Biochemist: The target is a MerR family transcriptional regulator from Lactobacillales: MIIDIALLKKMSVSIGEAANITGVPIRKLRYWEDKHIIQSVDEGLNKTRKFDYYEIKKIILIKELLDEGYTLEKAAEKVAIRIKNLQEAFDKMEQSQKEEPSSD

The starting binder is a nanobody, numbered sequentially along its chain: QVQLVESGGGSVQPGESLRLSCQASGRGIIILNTAWYRQAPGKQRELVARITLFDRTDYGDSAWGRFTISRDNTRNTVYLQMTSLNVEDTAVYYCNGVIYILGQGSGPGDYWGRGTQVTVSS

In silico complex, binder last:
């Protein structure tokens, strides 16, 4: 069974919750957002800044690479590549679910 | 070299619809988010809609409920579907992308298209 991609896209947390989950201080997360390394969207009537599952995964991976000694710029680049590859894999899985199984 | 190219602008009457397209191109790029901004004569540029890599969206106040942003990753294209257009929607519409250029050793940057004119008039 493939994970429901629509459900994953609905998961979101505040910057404070992101900091708690990832162990990255809020001030660092704000800096990364100012540098476009992570992206939030406004949600709800109050336009609250939220981070989805994929942004949380980026934060965790960036932190791990920083702990390994990479610079922030290099860590962010490596993570952007990984997250793009993940997004492409999900798109391929969605397309496969829409096609009839082939007798290949 | 990153290039963002808008299309689909034009002149329409009030109440009609238009779909704008923004296609991104360039070697070794990763597009983190894409947005539509607009600038009417005598006004400041304002956010219309934004979409992230995984299809989270937000909308500016003037667009909410009438406009829909969407993305086709297989074509590296982002669309803005505009419905129920009125005269106040007359503006130049700009595509913006937050984009990594791999191998440059810098963080992501903001890139802008040249804009496409939308005119709503009787």
């Amino acid at each position: 069974m493939i994970i429901d991609i629509a459900l994953l896209k609905k998961m979101s947390v505040s910057i404070g919750e992101a900091a708690n989950i990832t162990g990255v201080p809020i001030r660092k997360l704000r800096y990364w957002e100012d540098k476009h390394i992570i992206q939030s969207v406004d949600e709800g009537l109050n336009k609250t800044r939220k981070f989805d599952y994929y942004e949380i995964k980026k934060i965790i991976l960036i932190k791990e690479l920083l702990d390994e000694g990479y610079t922030l710029e290099k860590a962010a680049e490596k993570v952007a590549i990984r997250i793009k590859n993940l997004q492409e894999a999900f798109d391929k899985m969605e397309q496969s679910q829409k096609e009839e199984p082939s007798s290949d | 070299q990153v290039q963002l190219v808008e299309s689909g602008g034009g002149s329409v009457q009030p109440g009609e619809s238009l779909r704008l397209s923004c296609q991104a191109s360039g070697r070794g790029i990763i597009i983190l988010n894409t947005a539509w901004y607009r600038q009417a004569p005598g006004k400041q540029r304002e956010l219309v809609a934004r979409i992230t890599l995984f299809d989270r969206t937000d909308y500016g106040d003037s667009a909410w409920g009438r406009f829909t942003i969407s993305r086709d990753n297989t074509r590296n294209t982002v669309y803005l579907q505009m419905t129920s257009l009125n005269v106040e929607d007359t503006a130049v519409y700009y595509c913006n992308g937050v984009i990594y250029i791999l191998g440059q050793g810098s963080g992501p940057g903001d890139y802008w298209g040249r804009g496409t004119q939308v005119t709503v008039s009787s």

Where does it sit?

Structural biologist: On a largely helical surface. CDR1 lies against the target's Ala80, Ile81 and Lys84. CDR2 reaches from the target's Phe90 across Tyr54 to Glu43, and CDR3 meets its His36 and the stretch around Glu77. All structures and binding outcomes here come from computer prediction, with nothing measured at the bench.

Biochemist: What does Val98→Pro do, near the base of CDR3?

Structural biologist: It makes the design far more likely to bind, by the model, and becomes the current lead. Valine rested against the target's His36, whereas proline meets its Gln39. Binder Leu32 gains contact with target Ala80, and binder Arg56 forms a salt bridge with target Asp52, though binder Asp110 loses its hydrogen bond to His36. Proline restricts the backbone, so it may set the loop in a shape that seats the whole binder better.

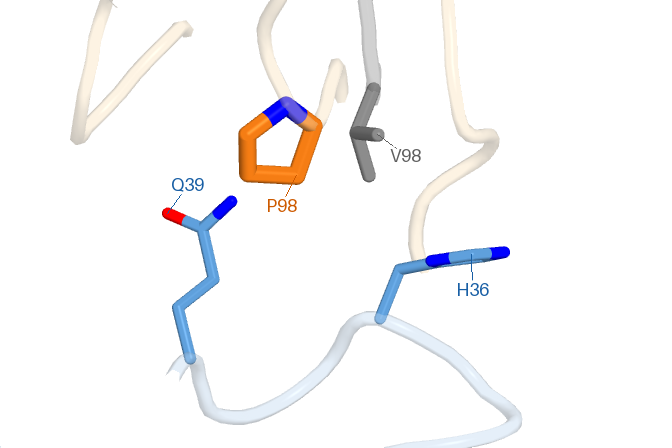
Val98→Pro beside target His36 and Gln39, with the old side chain gray, the new one orange and target residues blue. Dashes in these pictures mark polar contacts in a single prediction; the text goes by what most predictions agree on, which may be fewer bonds.

Biochemist: And Asp110→Gly, further along CDR3?

Structural biologist: The model rates that less likely to bind, so aspartate stays. It still lay against the target's His36, and glycine makes no lasting contact. CDR2 also shifts, and the new salt bridge from binder Arg56 to target Asp52 disappears. The aspartate may help hold the binder in register.

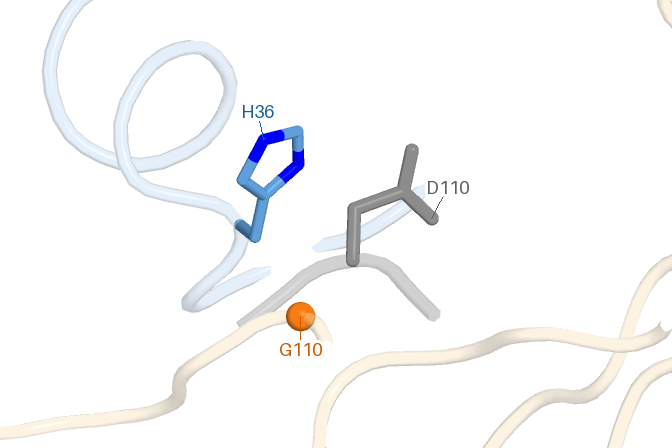
Asp110→Gly beside target His36.

Biochemist: How about Asp58→Trp in CDR2?

Structural biologist: That design is predicted to be more likely to bind and takes over as the current lead. Aspartate only grazed the target's Val41, while tryptophan lies against it, although binder Leu53 loses contact with target Ile83. A broad ring probably covers the valine better, and the swap removes a negative charge from an acidic part of the target.

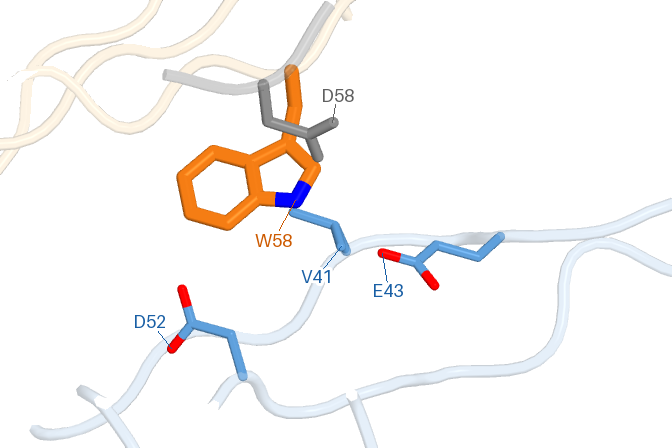
Asp58→Trp with target Val41, Glu43 and Asp52.

Biochemist: What happens with Gly109→Glu in CDR3?

Structural biologist: Binding becomes much less likely in the model, and the current lead stands. Neither residue touches the target consistently, so the contacts don't explain the drop.

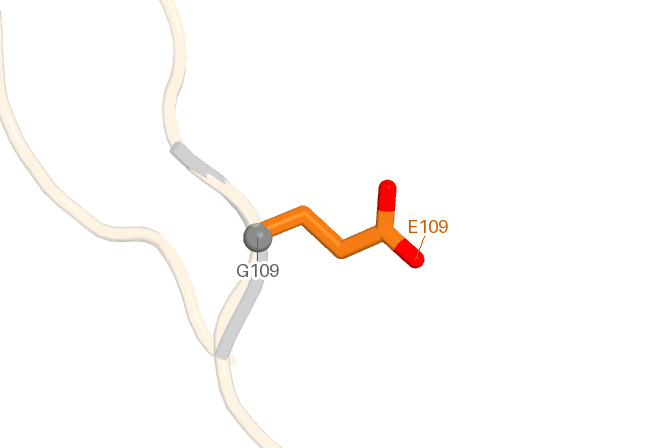
Gly109→Glu, with no target residue close enough to be drawn.

Biochemist: Suppose Phe54→Ile in CDR2 comes with Leu102→Glu and Gly103→Ile in CDR3?

Structural biologist: The combination is far less likely to bind, by the model, and is dropped. In the current lead, binder Phe54 touches target Gln87, binder Leu102 lies on target Glu77 and Ile81, and the backbone of binder Gly103 hydrogen-bonds to Glu77. The variant cannot be placed reliably. A glutamate facing Glu77 could be repelled, but no single mutation can be blamed.

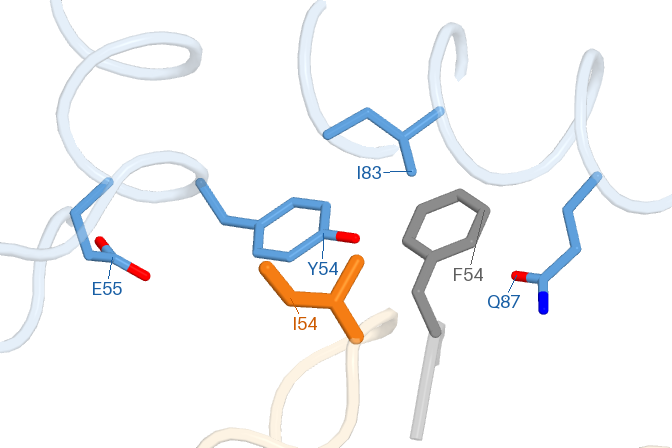
Phe54→Ile with target Tyr54, Glu55, Ile83 and Gln87.

Biochemist: And Leu53→Val in CDR2, with Pro98→Asp and Pro108→Val in CDR3?

Structural biologist: The predicted chance of binding falls sharply, so none is kept. Binder Leu53 lay against target Lys84 and Gln87, binder Pro98 brushed target His36 and Gln39, and binder Pro108 rested on target His36 and Ile37. The model now finds no dependable arrangement. Losing both prolines might loosen CDR3, though that can't be separated from shortening the leucine.

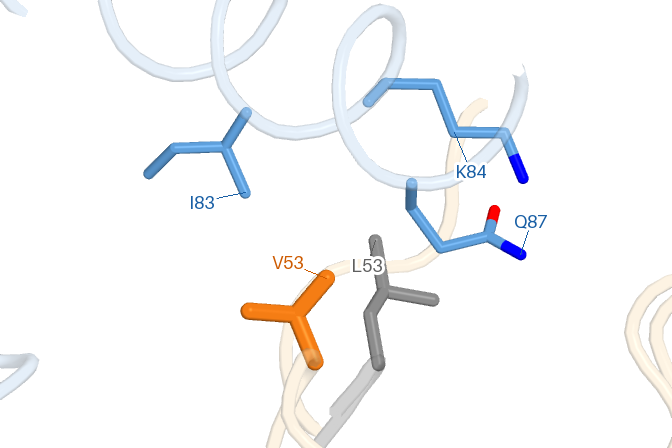
Leu53→Val laid onto the earlier design's pose, with target Ile83, Lys84 and Gln87.

Biochemist: What about Tyr100→Arg alone, in CDR3?

Structural biologist: Much less likely to bind, the model says, and tyrosine remains. Its ring lay across the target's Ala76, Glu77 and Ala80, and with arginine the binder's position is uncertain. Arginine could in principle pair with the glutamate, but the small alanines leave a shallow surface that seems to suit a flat ring better.

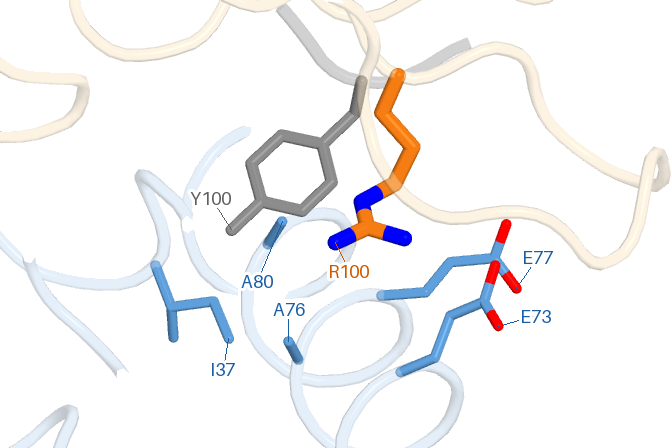
Tyr100→Arg with target Ile37, Glu73, Ala76, Glu77 and Ala80.

Biochemist: How does Pro98→Phe fare?

Structural biologist: It leaves the design far less likely to bind in the prediction, so we keep proline. Proline only lightly touches the target's His36 and Gln39, yet with phenylalanine no convincing complex emerges. That fits a role in shaping the loop, and the large ring may also be hard to accommodate.

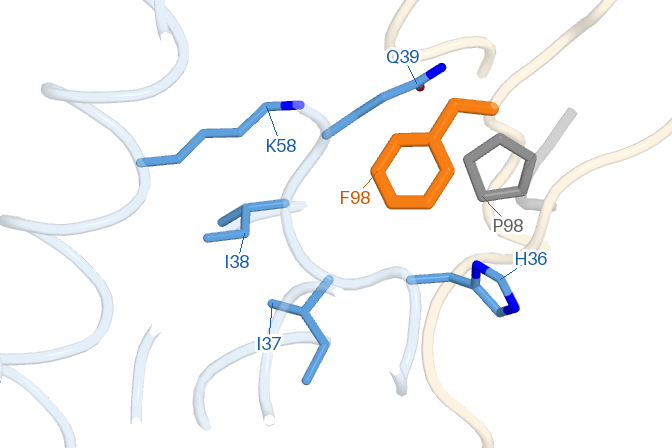
Pro98→Phe with target His36, Ile37, Gln39 and Lys58.

Biochemist: Take Gly28→Arg in CDR1, Thr52→Gly in CDR2 and Gly109→Glu in CDR3 together.

Structural biologist: By the model, this design is more likely to bind, and all three mutations enter the current lead. Binder positions 28 and 109 have no stable contact before or after, and the new glycine merely skims target Gln87. But binder Leu53 moves from target Lys84 and Gln87 to target Tyr54 and Glu55, while binder Leu32 picks up Lys84. Glycine might let CDR2 resettle, although no variant isolates it. Gly109→Glu was unfavorable alone, so its effect apparently depends on its company.

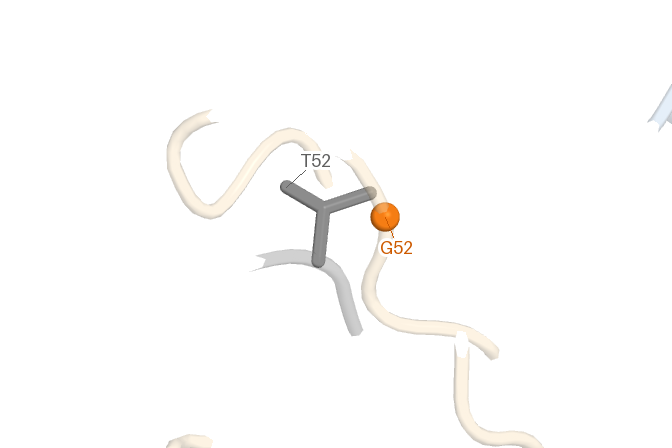
Thr52→Gly, with no target residue close enough to be drawn.

Biochemist: What does Arg56→Glu do in CDR2?

Structural biologist: Modelled binding becomes far less likely, and the current lead is unchanged. The arginine forms salt bridges with the target's Glu43 and Asp52 and hydrogen-bonds to the backbone of its Lys9 and Lys10. With glutamate, the model cannot settle on a placement. Reversing the charge presumably turns attraction into repulsion, and glutamate cannot donate those hydrogen bonds.

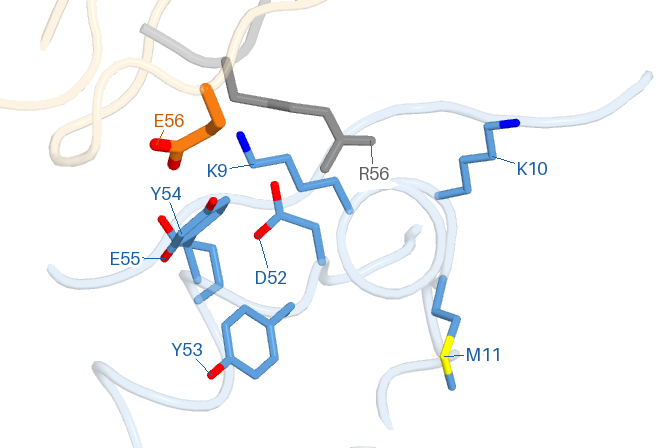
Arg56→Glu with target Lys9, Lys10, Asp52 and Tyr54.

Biochemist: And Ile30→Glu in CDR1?

Structural biologist: The model judges it much less likely to bind, so isoleucine stays. It nestles against the target's Ala80, Ile81 and Lys84, while the glutamate variant has no trustworthy position. Despite the lysine's charge, this patch is probably mostly hydrocarbon, and burying a carboxylate there would be costly.

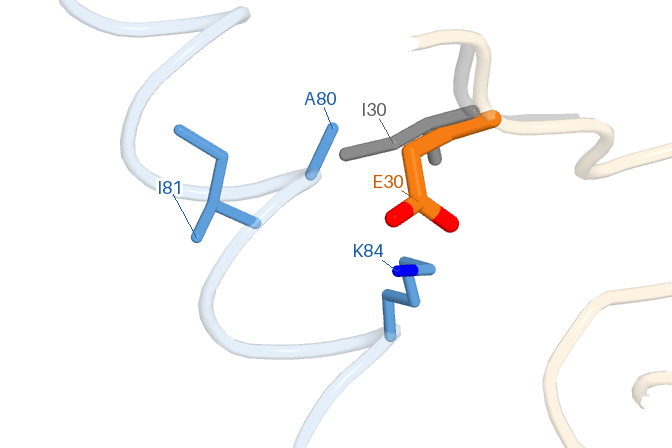
Ile30→Glu laid onto the earlier design's pose, with target Ala80, Ile81 and Lys84.

Biochemist: What if Ile30→Thr is combined with Asp55→Asn in CDR2 and Pro98→Tyr?

Structural biologist: That set is predicted to be far less likely to bind and is left behind. No reliable complex is found. Asparagine would remove the like-charge pairing of binder Asp55 with target Asp91, but threonine offers less nonpolar surface to target Ala80 and Ile81, and tyrosine resembles the phenylalanine already tried at binder position 98. Their separate effects are unknown.

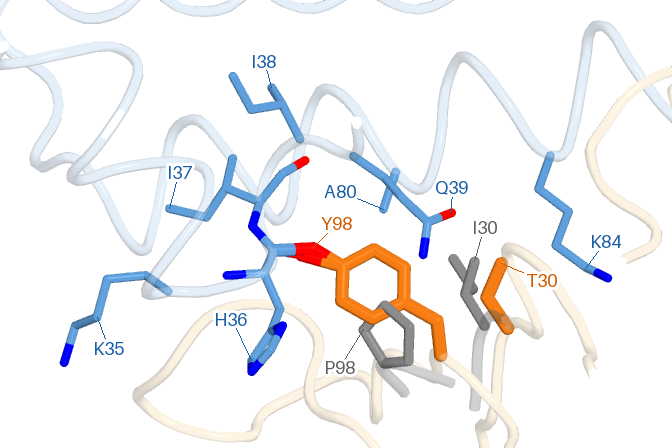
Pro98→Tyr and Ile30→Thr with target His36, Gln39, Ala80 and Lys84.

Biochemist: How about Arg56→Asp?

Structural biologist: The likelihood of binding drops steeply in the model, and arginine is retained. The aspartate touches target Tyr54 but sits near the like charge of target Asp52, without arginine's salt bridges or hydrogen bonds. Binder Asp61 also loses its salt bridge to target Lys47. Both acidic substitutions suggest that this spot wants a positive charge.

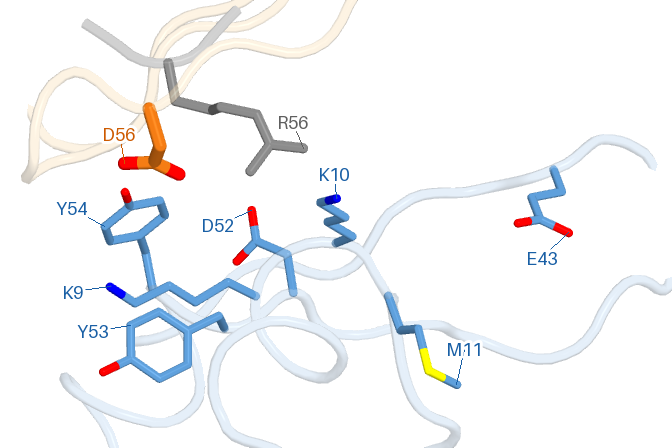
Arg56→Asp with target Lys9, Lys10, Glu43, Asp52 and Tyr54.

Biochemist: And Phe54→Val with Pro98→Val and Tyr100→Ser?

Structural biologist: Together they make binding much less likely, by the model, and aren't carried forward. Binder Phe54 now spans the target's Tyr54, Ile83, Leu86, Gln87 and Phe90, of which valine keeps only Tyr54. Serine just brushes target Ala80, giving up the tyrosine's coverage, while binder position 98 keeps its faint contacts. Lost packing is a plausible cause, but so is the missing proline.

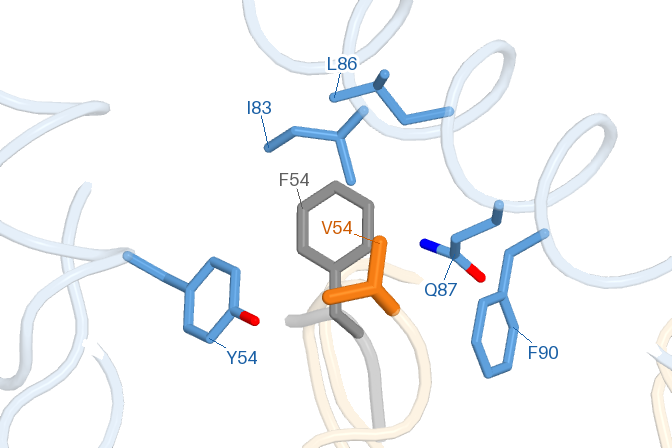
Phe54→Val with target Tyr54, Ile83, Leu86, Gln87 and Phe90.

Biochemist: What does Phe54→Ile do by itself?

Structural biologist: The design is about as likely to bind as before, by the model, so the current lead keeps phenylalanine. Isoleucine holds on to target Tyr54 and Leu86 and the backbone hydrogen bond to target Gln87, but covers less of the pocket. New contacts from binder Asn73 to target Lys84 and Gln87 may compensate. In this background an aromatic ring seems dispensable.

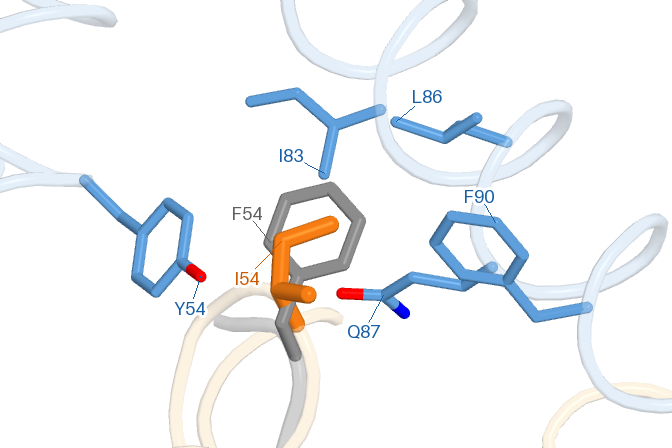
Phe54→Ile with target Tyr54, Ile83, Leu86, Gln87 and Phe90.

Biochemist: And Asn33→Asp in CDR1, with Leu53→Val and Pro98→Ala?

Structural biologist: The prediction is that it's less likely to bind, and the current lead holds. Binder Asn33 lay against target Gln39, whereas aspartate sits near the negative charge of target Glu55. Valine keeps target Tyr54 and Ile83 but loses the leucine's reach to target Glu55 and Lys58. Alanine makes the same light contacts as proline. Repulsion, reduced packing and a looser loop could each contribute.

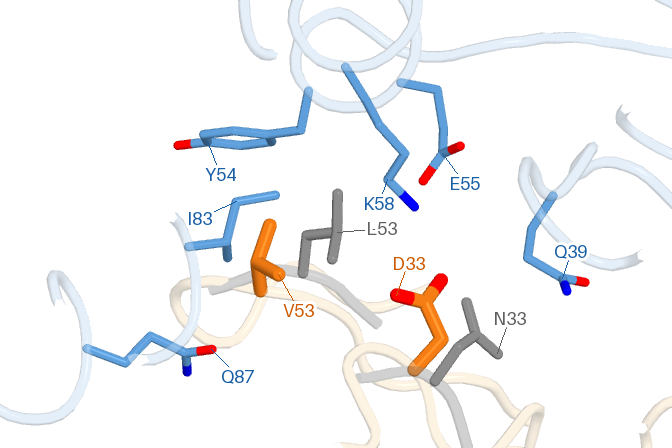
Leu53→Val and Asn33→Asp with target Gln39, Tyr54, Glu55, Lys58 and Ile83.

Biochemist: Which design is best overall?

Structural biologist: The one carrying Gly28→Arg, Thr52→Gly, Asp58→Trp, Val98→Pro and Gly109→Glu. It is far more likely to bind than the start, by the model, and its interface is predicted with confidence: QVQLVESGGGSVQPGESLRLSCQASGRRIIILNTAWYRQAPGKQRELVARIGLFDRTWYGDSAWGRFTISRDNTRNTVYLQMTSLNVEDTAVYYCNGPIYILGQGSGPEDYWGRGTQVTVSS

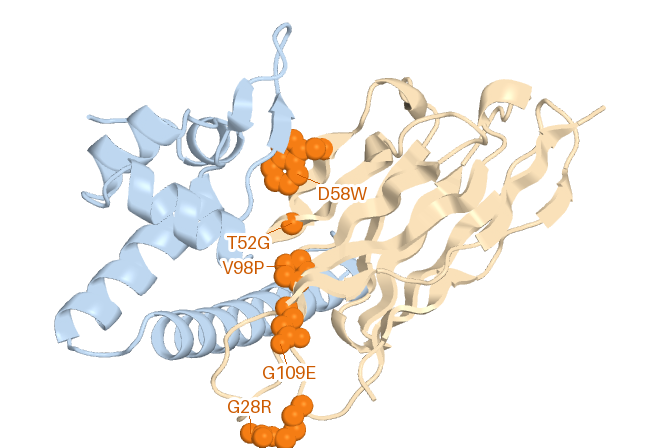
The whole final complex, with the target pale blue, the binder pale orange and side chains that differ from the start as orange spheres.

Biochemist: So what does this target want from a binder?

Structural biologist: The predictions favor nonpolar cover for the target helix around Ala80, supplied by binder Ile30 and the ring of Tyr100, with Leu32 and Leu102 alongside. They favor a sizeable hydrophobic residue at binder position 54, either phenylalanine or isoleucine, against target Tyr54 and Leu86. The target's Glu43 and Asp52 call for arginine at binder position 56, and its Val41 for tryptophan at 58. In CDR3, the model prefers proline at 98, probably for shape, and aspartate at 110 beside target His36.

The predictions argue against acids at binder positions 30 and 56, arginine at 100, a bulky ring at 98 and glycine at 110. Residues that make little contact can still matter, and are best judged in the combination they will be used in.